Client: The target is a DUF302 domain-containing protein from Gammaproteobacteria: MSRRYGSLVSWVALSCLAMSAAEAEIVTQTLEGGFEEVSESVRAAIVGKGINIAHVLESGDMLHRTGPAYGYEEDIYSQALTYQFCSAKLSHQLARFNPEHIVLCPFTIAVYRVVGDEEGSVRVSYSIPEGSEGSESISTAIGELLQSIIEDASW

The starting minibinder is: DDREFREIERLLDEMLRILRRIAERGEMSREEFFRMYRMFLRLRELFQDIKGRISPANRRRYRRALRKAKRYIRMFRRLFRRFFRREPA

Predicted starting complex, target first:
Amino acid sequence: MSRRYGSLVSWVALSCLAMSAAEAEIVTQTLEGGFEEVSESVRAAIVGKGINIAHVLESGDMLHRTGPAYGYEEDIYSQALTYQFCSAKLSHQLARFNPEHIVLCPFTIAVYRVVGDEEGSVRVSYSIPEGSEGSESISTAIGELLQSIIEDASW
Amino acid sequence: DDREFREIERLLDEMLRILRRIAERGEMSREEFFRMYRMFLRLRELFQDIKGRISPANRRRYRRALRKAKRYIRMFRRLFRRFFRREPA
Repeated sequence: MSRRYGSLVSWVALSCLAMSAAEAEIVTQTLEGGFEEVSESVRAAIVGKGINIAHVLESGDMLHRTGPAYGYEEDIYSQALTYQFCSAKLSHQLARFNPEHIVLCPFTIAVYRVVGDEEGSVRVSYSIPEGSEGSESISTAIGELLQSIIEDASW
Repeated sequence: DDREFREIERLLDEMLRILRRIAERGEMSREEFFRMYRMFLRLRELFQDIKGRISPANRRRYRRALRKAKRYIRMFRRLFRRFFRREPA
């Protein structure tokens, strides 16, 4: 299968991408469906990994209620919530590598619509926590978990 | 390729039976949730396995199976929202 070909060109492109690795990144994917449908799909996917959701932050409601106190009369989000959860496996790996990594859980996935978004589309975003030097494989595993959750939710 | 379609169709029939029991009883247990979730993952794997190998004679069968899968996925998620107890924080 893999062959390969085009591989010399691919190698050059990969080298360029590797040199431009971003510091912190937010990964966003748009899913089809209504807000409630998509938020429940994400919740089911988290639970499907065997993970208990620690907290659901009503981020859209919080920003809406508090905006006027800061002079903001227009909402950015029409609907938004944030799931907060830990993977016990990854939490132990994080802590065993460096006890300061306790700050890196819970992981979060935000489900939201921006005012003006097309009906029937919902954004899902996460960022991959970065730990101390040498822990990059744990960050990769976290990213793989978060991506797998969104992939499951998109079915 | 007929064997893979038969397995897809058998999974879809079983999923519908489980979904109907959950709806009638008004409760989704943790065991029912994970059973449905695993059947879902297996179904996705089977659809991926046949993608790109669908003979012209099986295109209608494929479209019908895919429509059922999407419908049952939506039923599962609605029943999950309505009847699955949330884990304590």

Consultant: Every structure and outcome here reflects a computed prediction of the interface, not a laboratory measurement.

Client: The first round is Phe47→Leu/Gly52→Pro/Ala69→Gly/Arg81→Ala. Binder Phe47 touches target Trp155, while binder Arg81 meets target Glu40 and salt-bridges Glu36. Is the change favourable?

Consultant: Yes, it is predicted to be favourable, and it becomes the working design. Leu47 keeps target Trp155, Ala81 keeps only target Glu40, and positions 52 and 69 still make no steady contact. That salt bridge seems dispensable, but the contacts don't explain the gain.

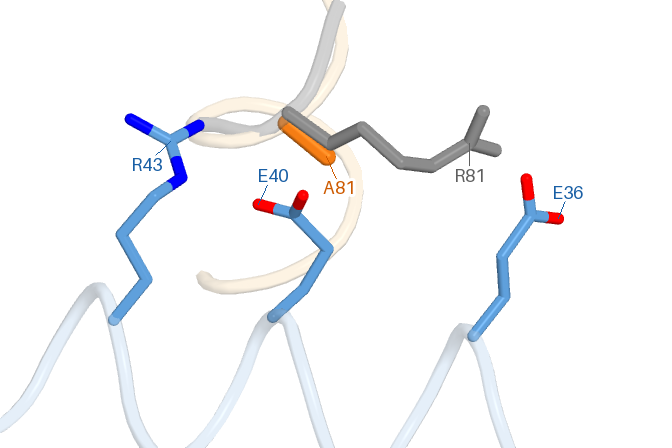
Arg81→Ala beside target Glu36, Glu40 and Arg43, with the old side chain gray, the new one orange and target residues blue. Throughout, dashed lines are the polar contacts of just the one model drawn; only those that persist from model to model count as bonds in the text.

Client: Could Phe33→Met/Arg77→Tyr boost binding? Phe33 covers target Ala44, Val47 and Gly48; Arg77 hydrogen-bonds to target Ser41 and the backbones of Asp152, Ala153 and Trp155.

Consultant: No, predicted binding falls sharply. Met33 reaches only target Val47, and Tyr77 rests on target Ser41 and Ala44 without those hydrogen bonds. Both losses probably matter.

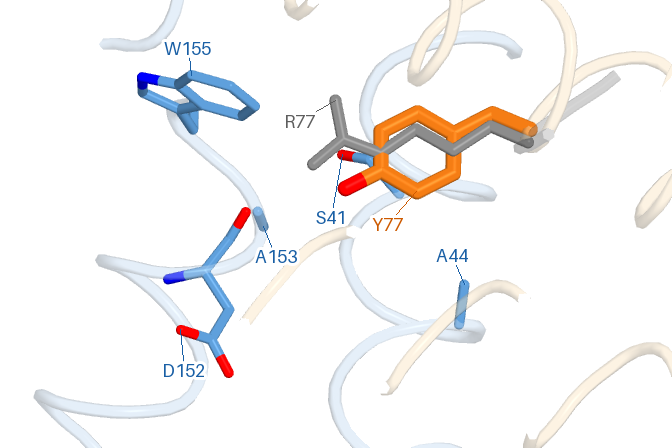
Arg77→Tyr with target Ser41, Ala44, Asp152, Ala153 and Trp155.

Client: Binder Leu43 touches target Trp155, and binder Glu87 touches target Asn52. Is Leu43→Ile/Glu87→Arg stronger or weaker than the working design?

Consultant: Stronger in the prediction, so both substitutions stay. Neither new residue contacts the target steadily, leaving the improvement unexplained.

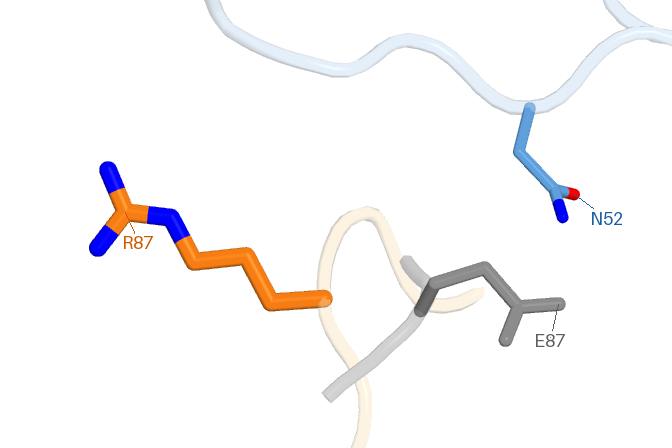
Glu87→Arg with target Asn52.

Client: Is Tyr37→His/Arg44→Glu/Arg74→Glu/Phe84→Met favourable? Tyr37 hydrogen-bonds to target Asp152, which Arg44 salt-bridges. Arg74 grazes target Glu37, and Phe84 meets target Val47.

Consultant: No, it is predicted to be highly unfavourable, with no reliable binding arrangement. Glutamate at binder position 44 plausibly repels target Asp152, though four simultaneous substitutions obscure the cause.

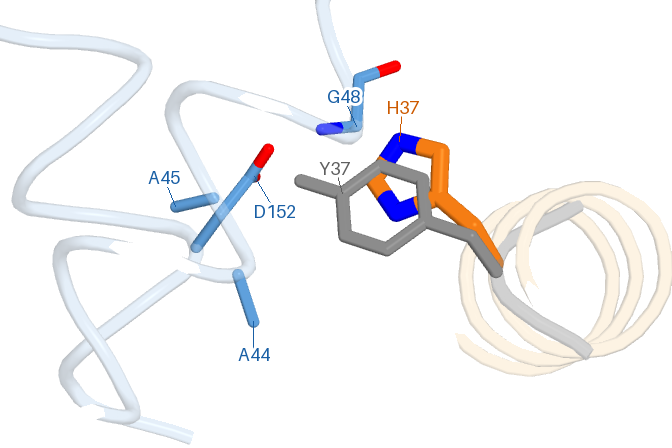
Tyr37→His overlaid on the earlier pose, with target Ala44, Ala45, Gly48 and Asp152.

Client: Could Tyr37→Ser/Arg44→His help, changing just those two partners of target Asp152?

Consultant: No, expected binding drops greatly, and the binder's placement is again uncertain. Serine lacks the ring's packing surface, and histidine, short and mostly neutral, probably cannot replace the salt bridge.

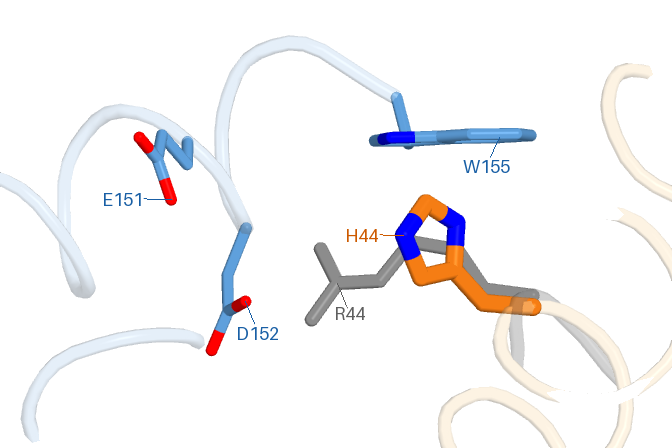
Arg44→His overlaid on the earlier pose, with target Glu151, Asp152 and Trp155.

Client: Is Phe33→Leu/Phe40→Ile/Leu41→Lys/Phe80→Arg stronger or weaker? Phe33 and Phe80 cover the target helix around Val47, Phe40 meets target Trp155, and Leu41 brushes target Asp152.

Consultant: Much weaker, as modelled, with no dependable pose. Removing three aromatic rings likely strips away too much hydrophobic packing.

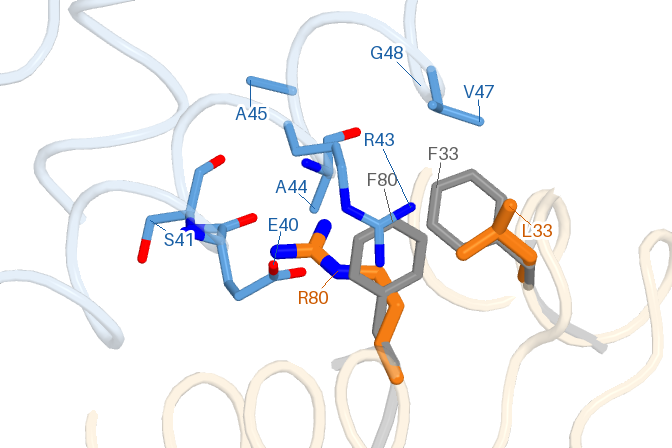
Phe80→Arg/Phe33→Leu overlaid on the earlier pose, with target Arg43, Ala44, Val47 and Gly48.

Client: Is Phe40→Val/Leu41→Phe/Arg44→Leu/Phe80→Lys favourable? The first three face the target's Asp152 and Trp155 patch; Phe80 covers target Arg43, Ala44 and Val47.

Consultant: No, the prediction is very unfavourable. The binder sits differently, and none of the four new residues makes steady contact, suggesting that both patches lose their anchors.

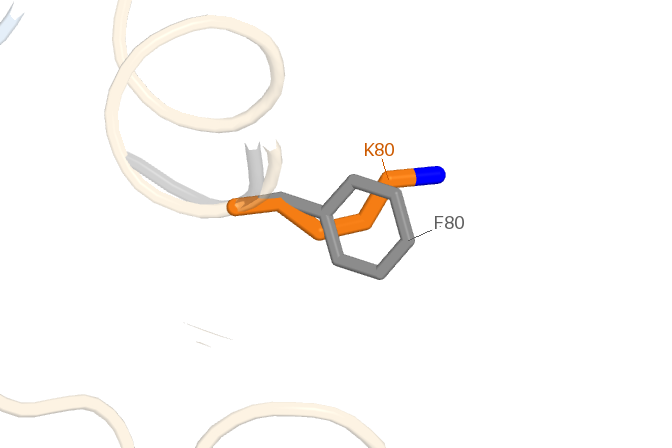
Phe80→Lys with the old binder overlaid on the new pose and no target residue near enough to draw.

Client: Could Phe34→Lys/Phe80→Trp improve binding? Phe34 lies against target Gly48 and Gly50, and Phe80 against the adjoining target helix.

Consultant: No, computed binding is far poorer. Trp80 keeps the same partners, but Lys34 disengages and binder Tyr37 loses its hydrogen bond to target Asp152. Glycines expose backbone that probably suits a flat ring, although tryptophan's bulk may also hurt.

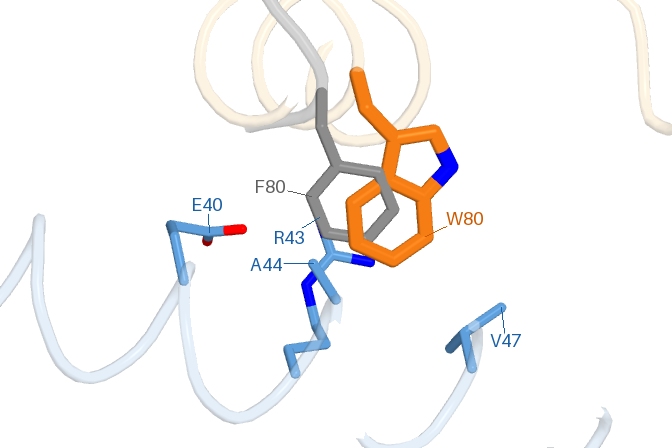
Phe80→Trp with target Glu40, Arg43, Ala44 and Val47.

Client: Is Phe40→Leu/Arg44→Trp/Arg77→Asn stronger or weaker? All three old residues contact target Trp155, and both arginines engage target Asp152.

Consultant: Far weaker by prediction, without a trustworthy placement. Two positive charges disappear, and asparagine is probably too short to reach the target backbone.

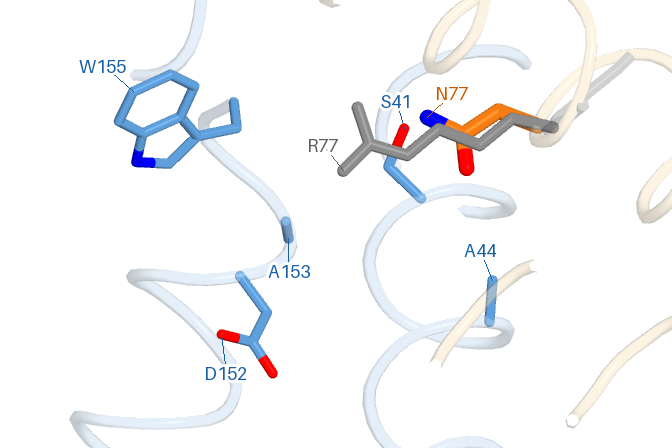
Arg77→Asn overlaid on the earlier pose, with target Ser41, Asp152 and Trp155.

Client: Is Arg77→Leu/Arg85→Thr favourable? Arg77 spans from target Ser41 to the target's C-terminal backbone, while Arg85 skims target Arg43.

Consultant: No, it is modelled as unfavourable. Leu77 rests on target Glu40 and Ser41, and Thr85 hydrogen-bonds to target Arg43. These apparently cannot replace arginine's hydrogen bonds, which leucine's side chain cannot donate.

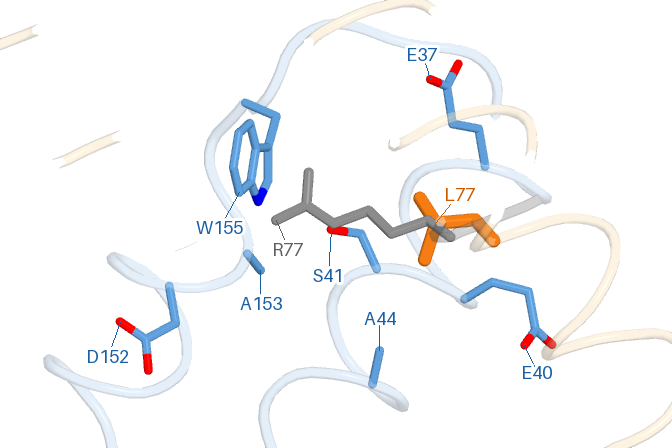
Arg77→Leu with target Glu40, Ser41, Asp152 and Trp155.

Client: Binder Phe33 touches target Val47 and Gly48, and binder Ala81 touches target Glu40. Could Phe33→Ile/Ala81→Tyr boost binding?

Consultant: No, predicted binding declines steeply, and no pose is convincing. Branched isoleucine may fit the shallow surface poorly, or tyrosine may crowd target Glu40.

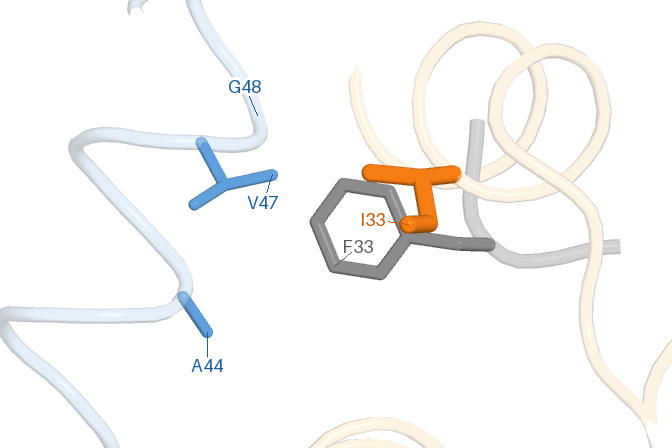
Phe33→Ile with target Ala44, Val47 and Gly48.

Client: Is Gln48→Glu/Phe80→Met/Phe84→Met/Arg86→Ala stronger or weaker? Gln48 has no steady partner, both phenylalanines touch target Val47, and Arg86 sits against the like-charged target Arg43.

Consultant: Weaker, as computed. Both methionines make backbone hydrogen bonds with target Arg43, which Ala86 also touches, while Glu48 stays unengaged. Neither methionine covers target Val47, a loss that may outweigh any relief of charge repulsion.

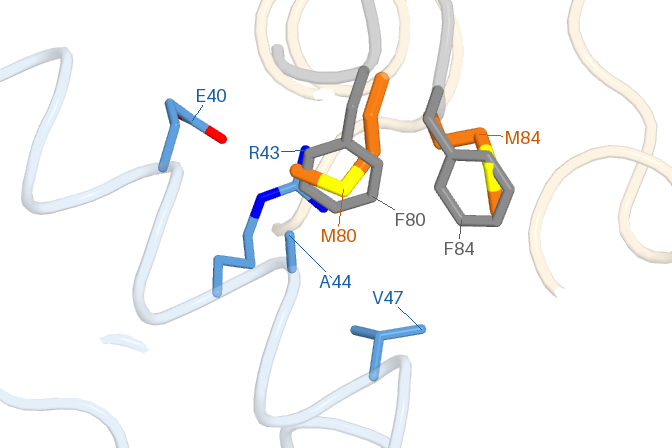
Phe80→Met/Phe84→Met with target Glu40, Arg43, Ala44 and Val47.

Client: Is Leu16→Glu/Phe40→Tyr/Arg44→Lys favourable? Leu16 makes no steady contact, Phe40 touches target Trp155, and Arg44 salt-bridges target Asp152.

Consultant: Yes, the prediction is favourable, making this the working design. Tyr40 adds a hydrogen bond to target Asp152's backbone. Lys44 salt-bridges target Glu151 and hydrogen-bonds to its backbone and to target Ser154. Both still touch target Trp155. Adding polar contacts while preserving ring and charge plausibly helps, though no substitution is isolated.

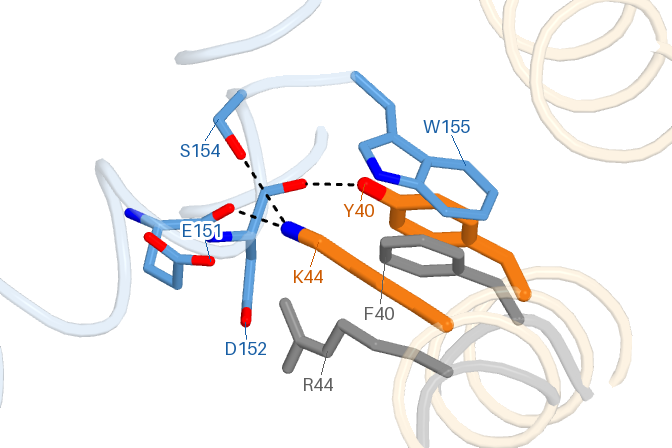
Arg44→Lys/Phe40→Tyr with target Glu151, Asp152, Ser154 and Trp155.

Client: Could Tyr37→His/Met39→Tyr/Glu45→Ser strengthen binding? Tyr37 now lies across target Ala44, Ala45 and Gly48; the others lack steady partners.

Consultant: No, binding is expected to decrease. His37 retains only target Gly48, Tyr39 and Ser45 stay unengaged, and binder Arg77 loses its bonds to the target backbone. The smaller, more polar ring probably covers the alanines less well.

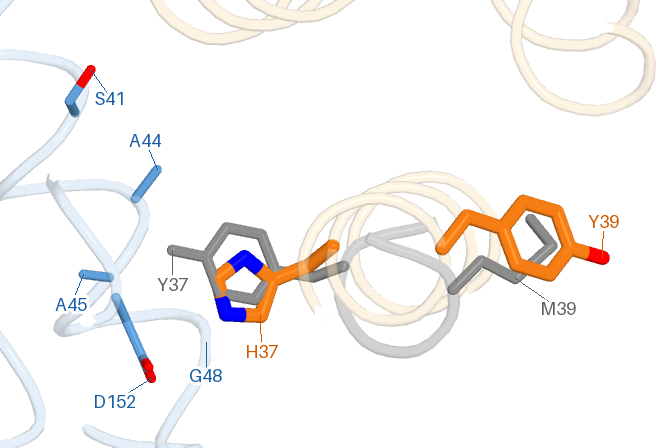
Tyr37→His/Met39→Tyr with target Ser41, Ala44, Ala45, Gly48 and Asp152.

Client: Binder Ile73 leans on target Trp155, and binder Phe84 makes a backbone hydrogen bond with target Arg43. Is Ile73→Ala/Phe84→Tyr stronger or weaker?

Consultant: Weaker, according to the prediction. Tyr84 meets target Val47, but Ala73 scarcely reaches target Trp155. Thinner packing around that tryptophan is a possible cause.

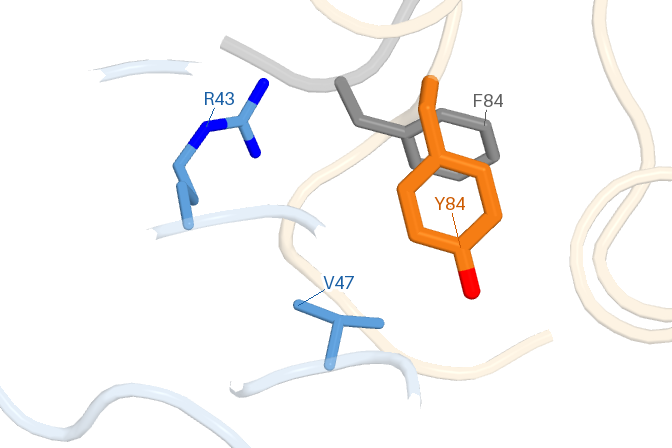
Phe84→Tyr with target Arg43 and Val47.

Client: Is Lys44→Ser/Leu47→Met/Ala81→Asn favourable? Lys44 engages target Glu151, Ser154 and Trp155, Leu47 shares that tryptophan, and Ala81 touches target Glu40.

Consultant: No, it is computed to be strongly unfavourable, leaving the pose unresolved. Serine has neither lysine's reach nor its charge, though the other substitutions may contribute.

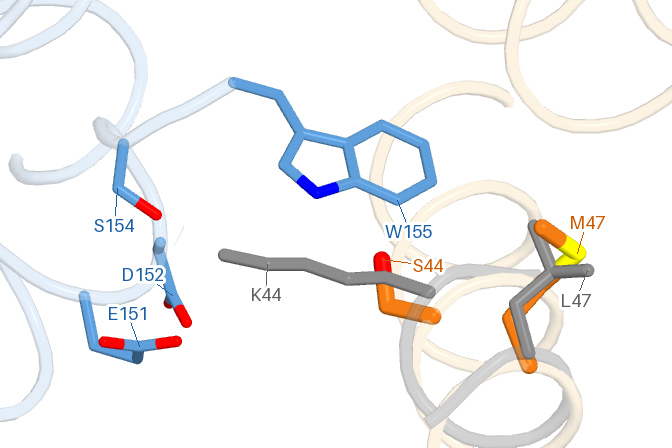
Lys44→Ser/Leu47→Met overlaid on the earlier pose, with target Glu151, Asp152, Ser154 and Trp155.

Client: Could Tyr40→Gln/Ile43→Tyr/Lys44→Arg boost binding? Tyr40 contacts target Asp152 and Trp155, Ile43 grazes that tryptophan, and Lys44 pairs with target Glu151.

Consultant: No, modelled binding is much reduced. Tyr43 and Arg44 touch target Trp155, and Arg44 bonds to target Asp152's backbone, but the salt bridge disappears and Gln40 disengages. Since earlier working designs carry Arg44, losing the ring at 40 or adding bulk at 43 seems the likelier cause.

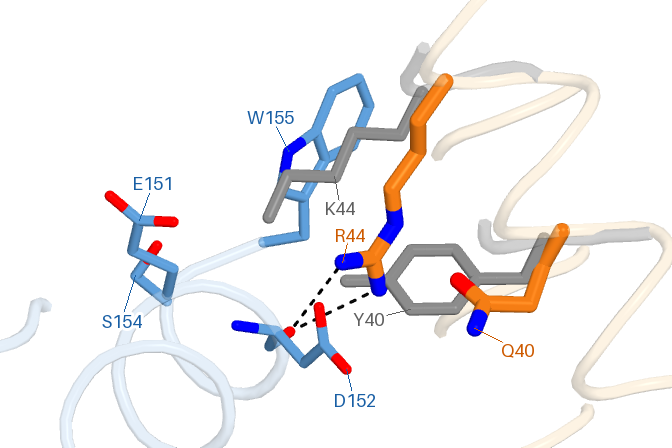
Lys44→Arg/Tyr40→Gln with target Glu151, Asp152, Ser154 and Trp155.

Client: Which design is best overall?

Consultant: The one combining rounds one, three and thirteen, whose predicted interface is confident and far better than the starting one: DDREFREIERLLDEMERILRRIAERGEMSREEFFRMYRMYLRIKELLQDIKPRISPANRRRYRRALRKGKRYIRMFRRLFARFFRRRPA

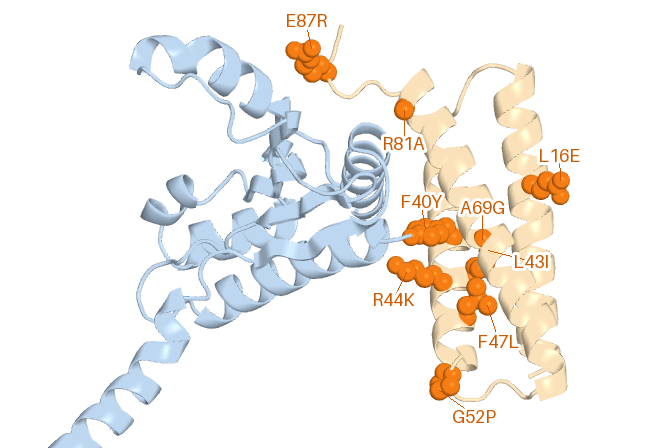
The final complex, with the target pale blue, the binder pale orange and side chains differing from the start as orange spheres.

Client: What does this target want from a binder?

Consultant: The predictions favour covering two patches. The target surface from Arg43 to Gly50, rich in small residues, suits the binder's aromatic Phe33, Phe34, Tyr37 and Phe80. At the target's C-terminus, Trp155 suits packing from binder Tyr40, Leu47 and Ile73, while the nearby acids suit a long, positive side chain at binder position 44, with lysine beside Tyr40 faring best. Binder Arg77 links the two regions by hydrogen-bonding to target Ser41 and the C-terminal backbone, and a small alanine suffices at binder position 81.

The predictions disfavour replacing those rings with smaller, aliphatic or charged side chains, removing the positive charge at 44 or 77, and shrinking Ile73. Because every round combines substitutions, each of these preferences remains an inference.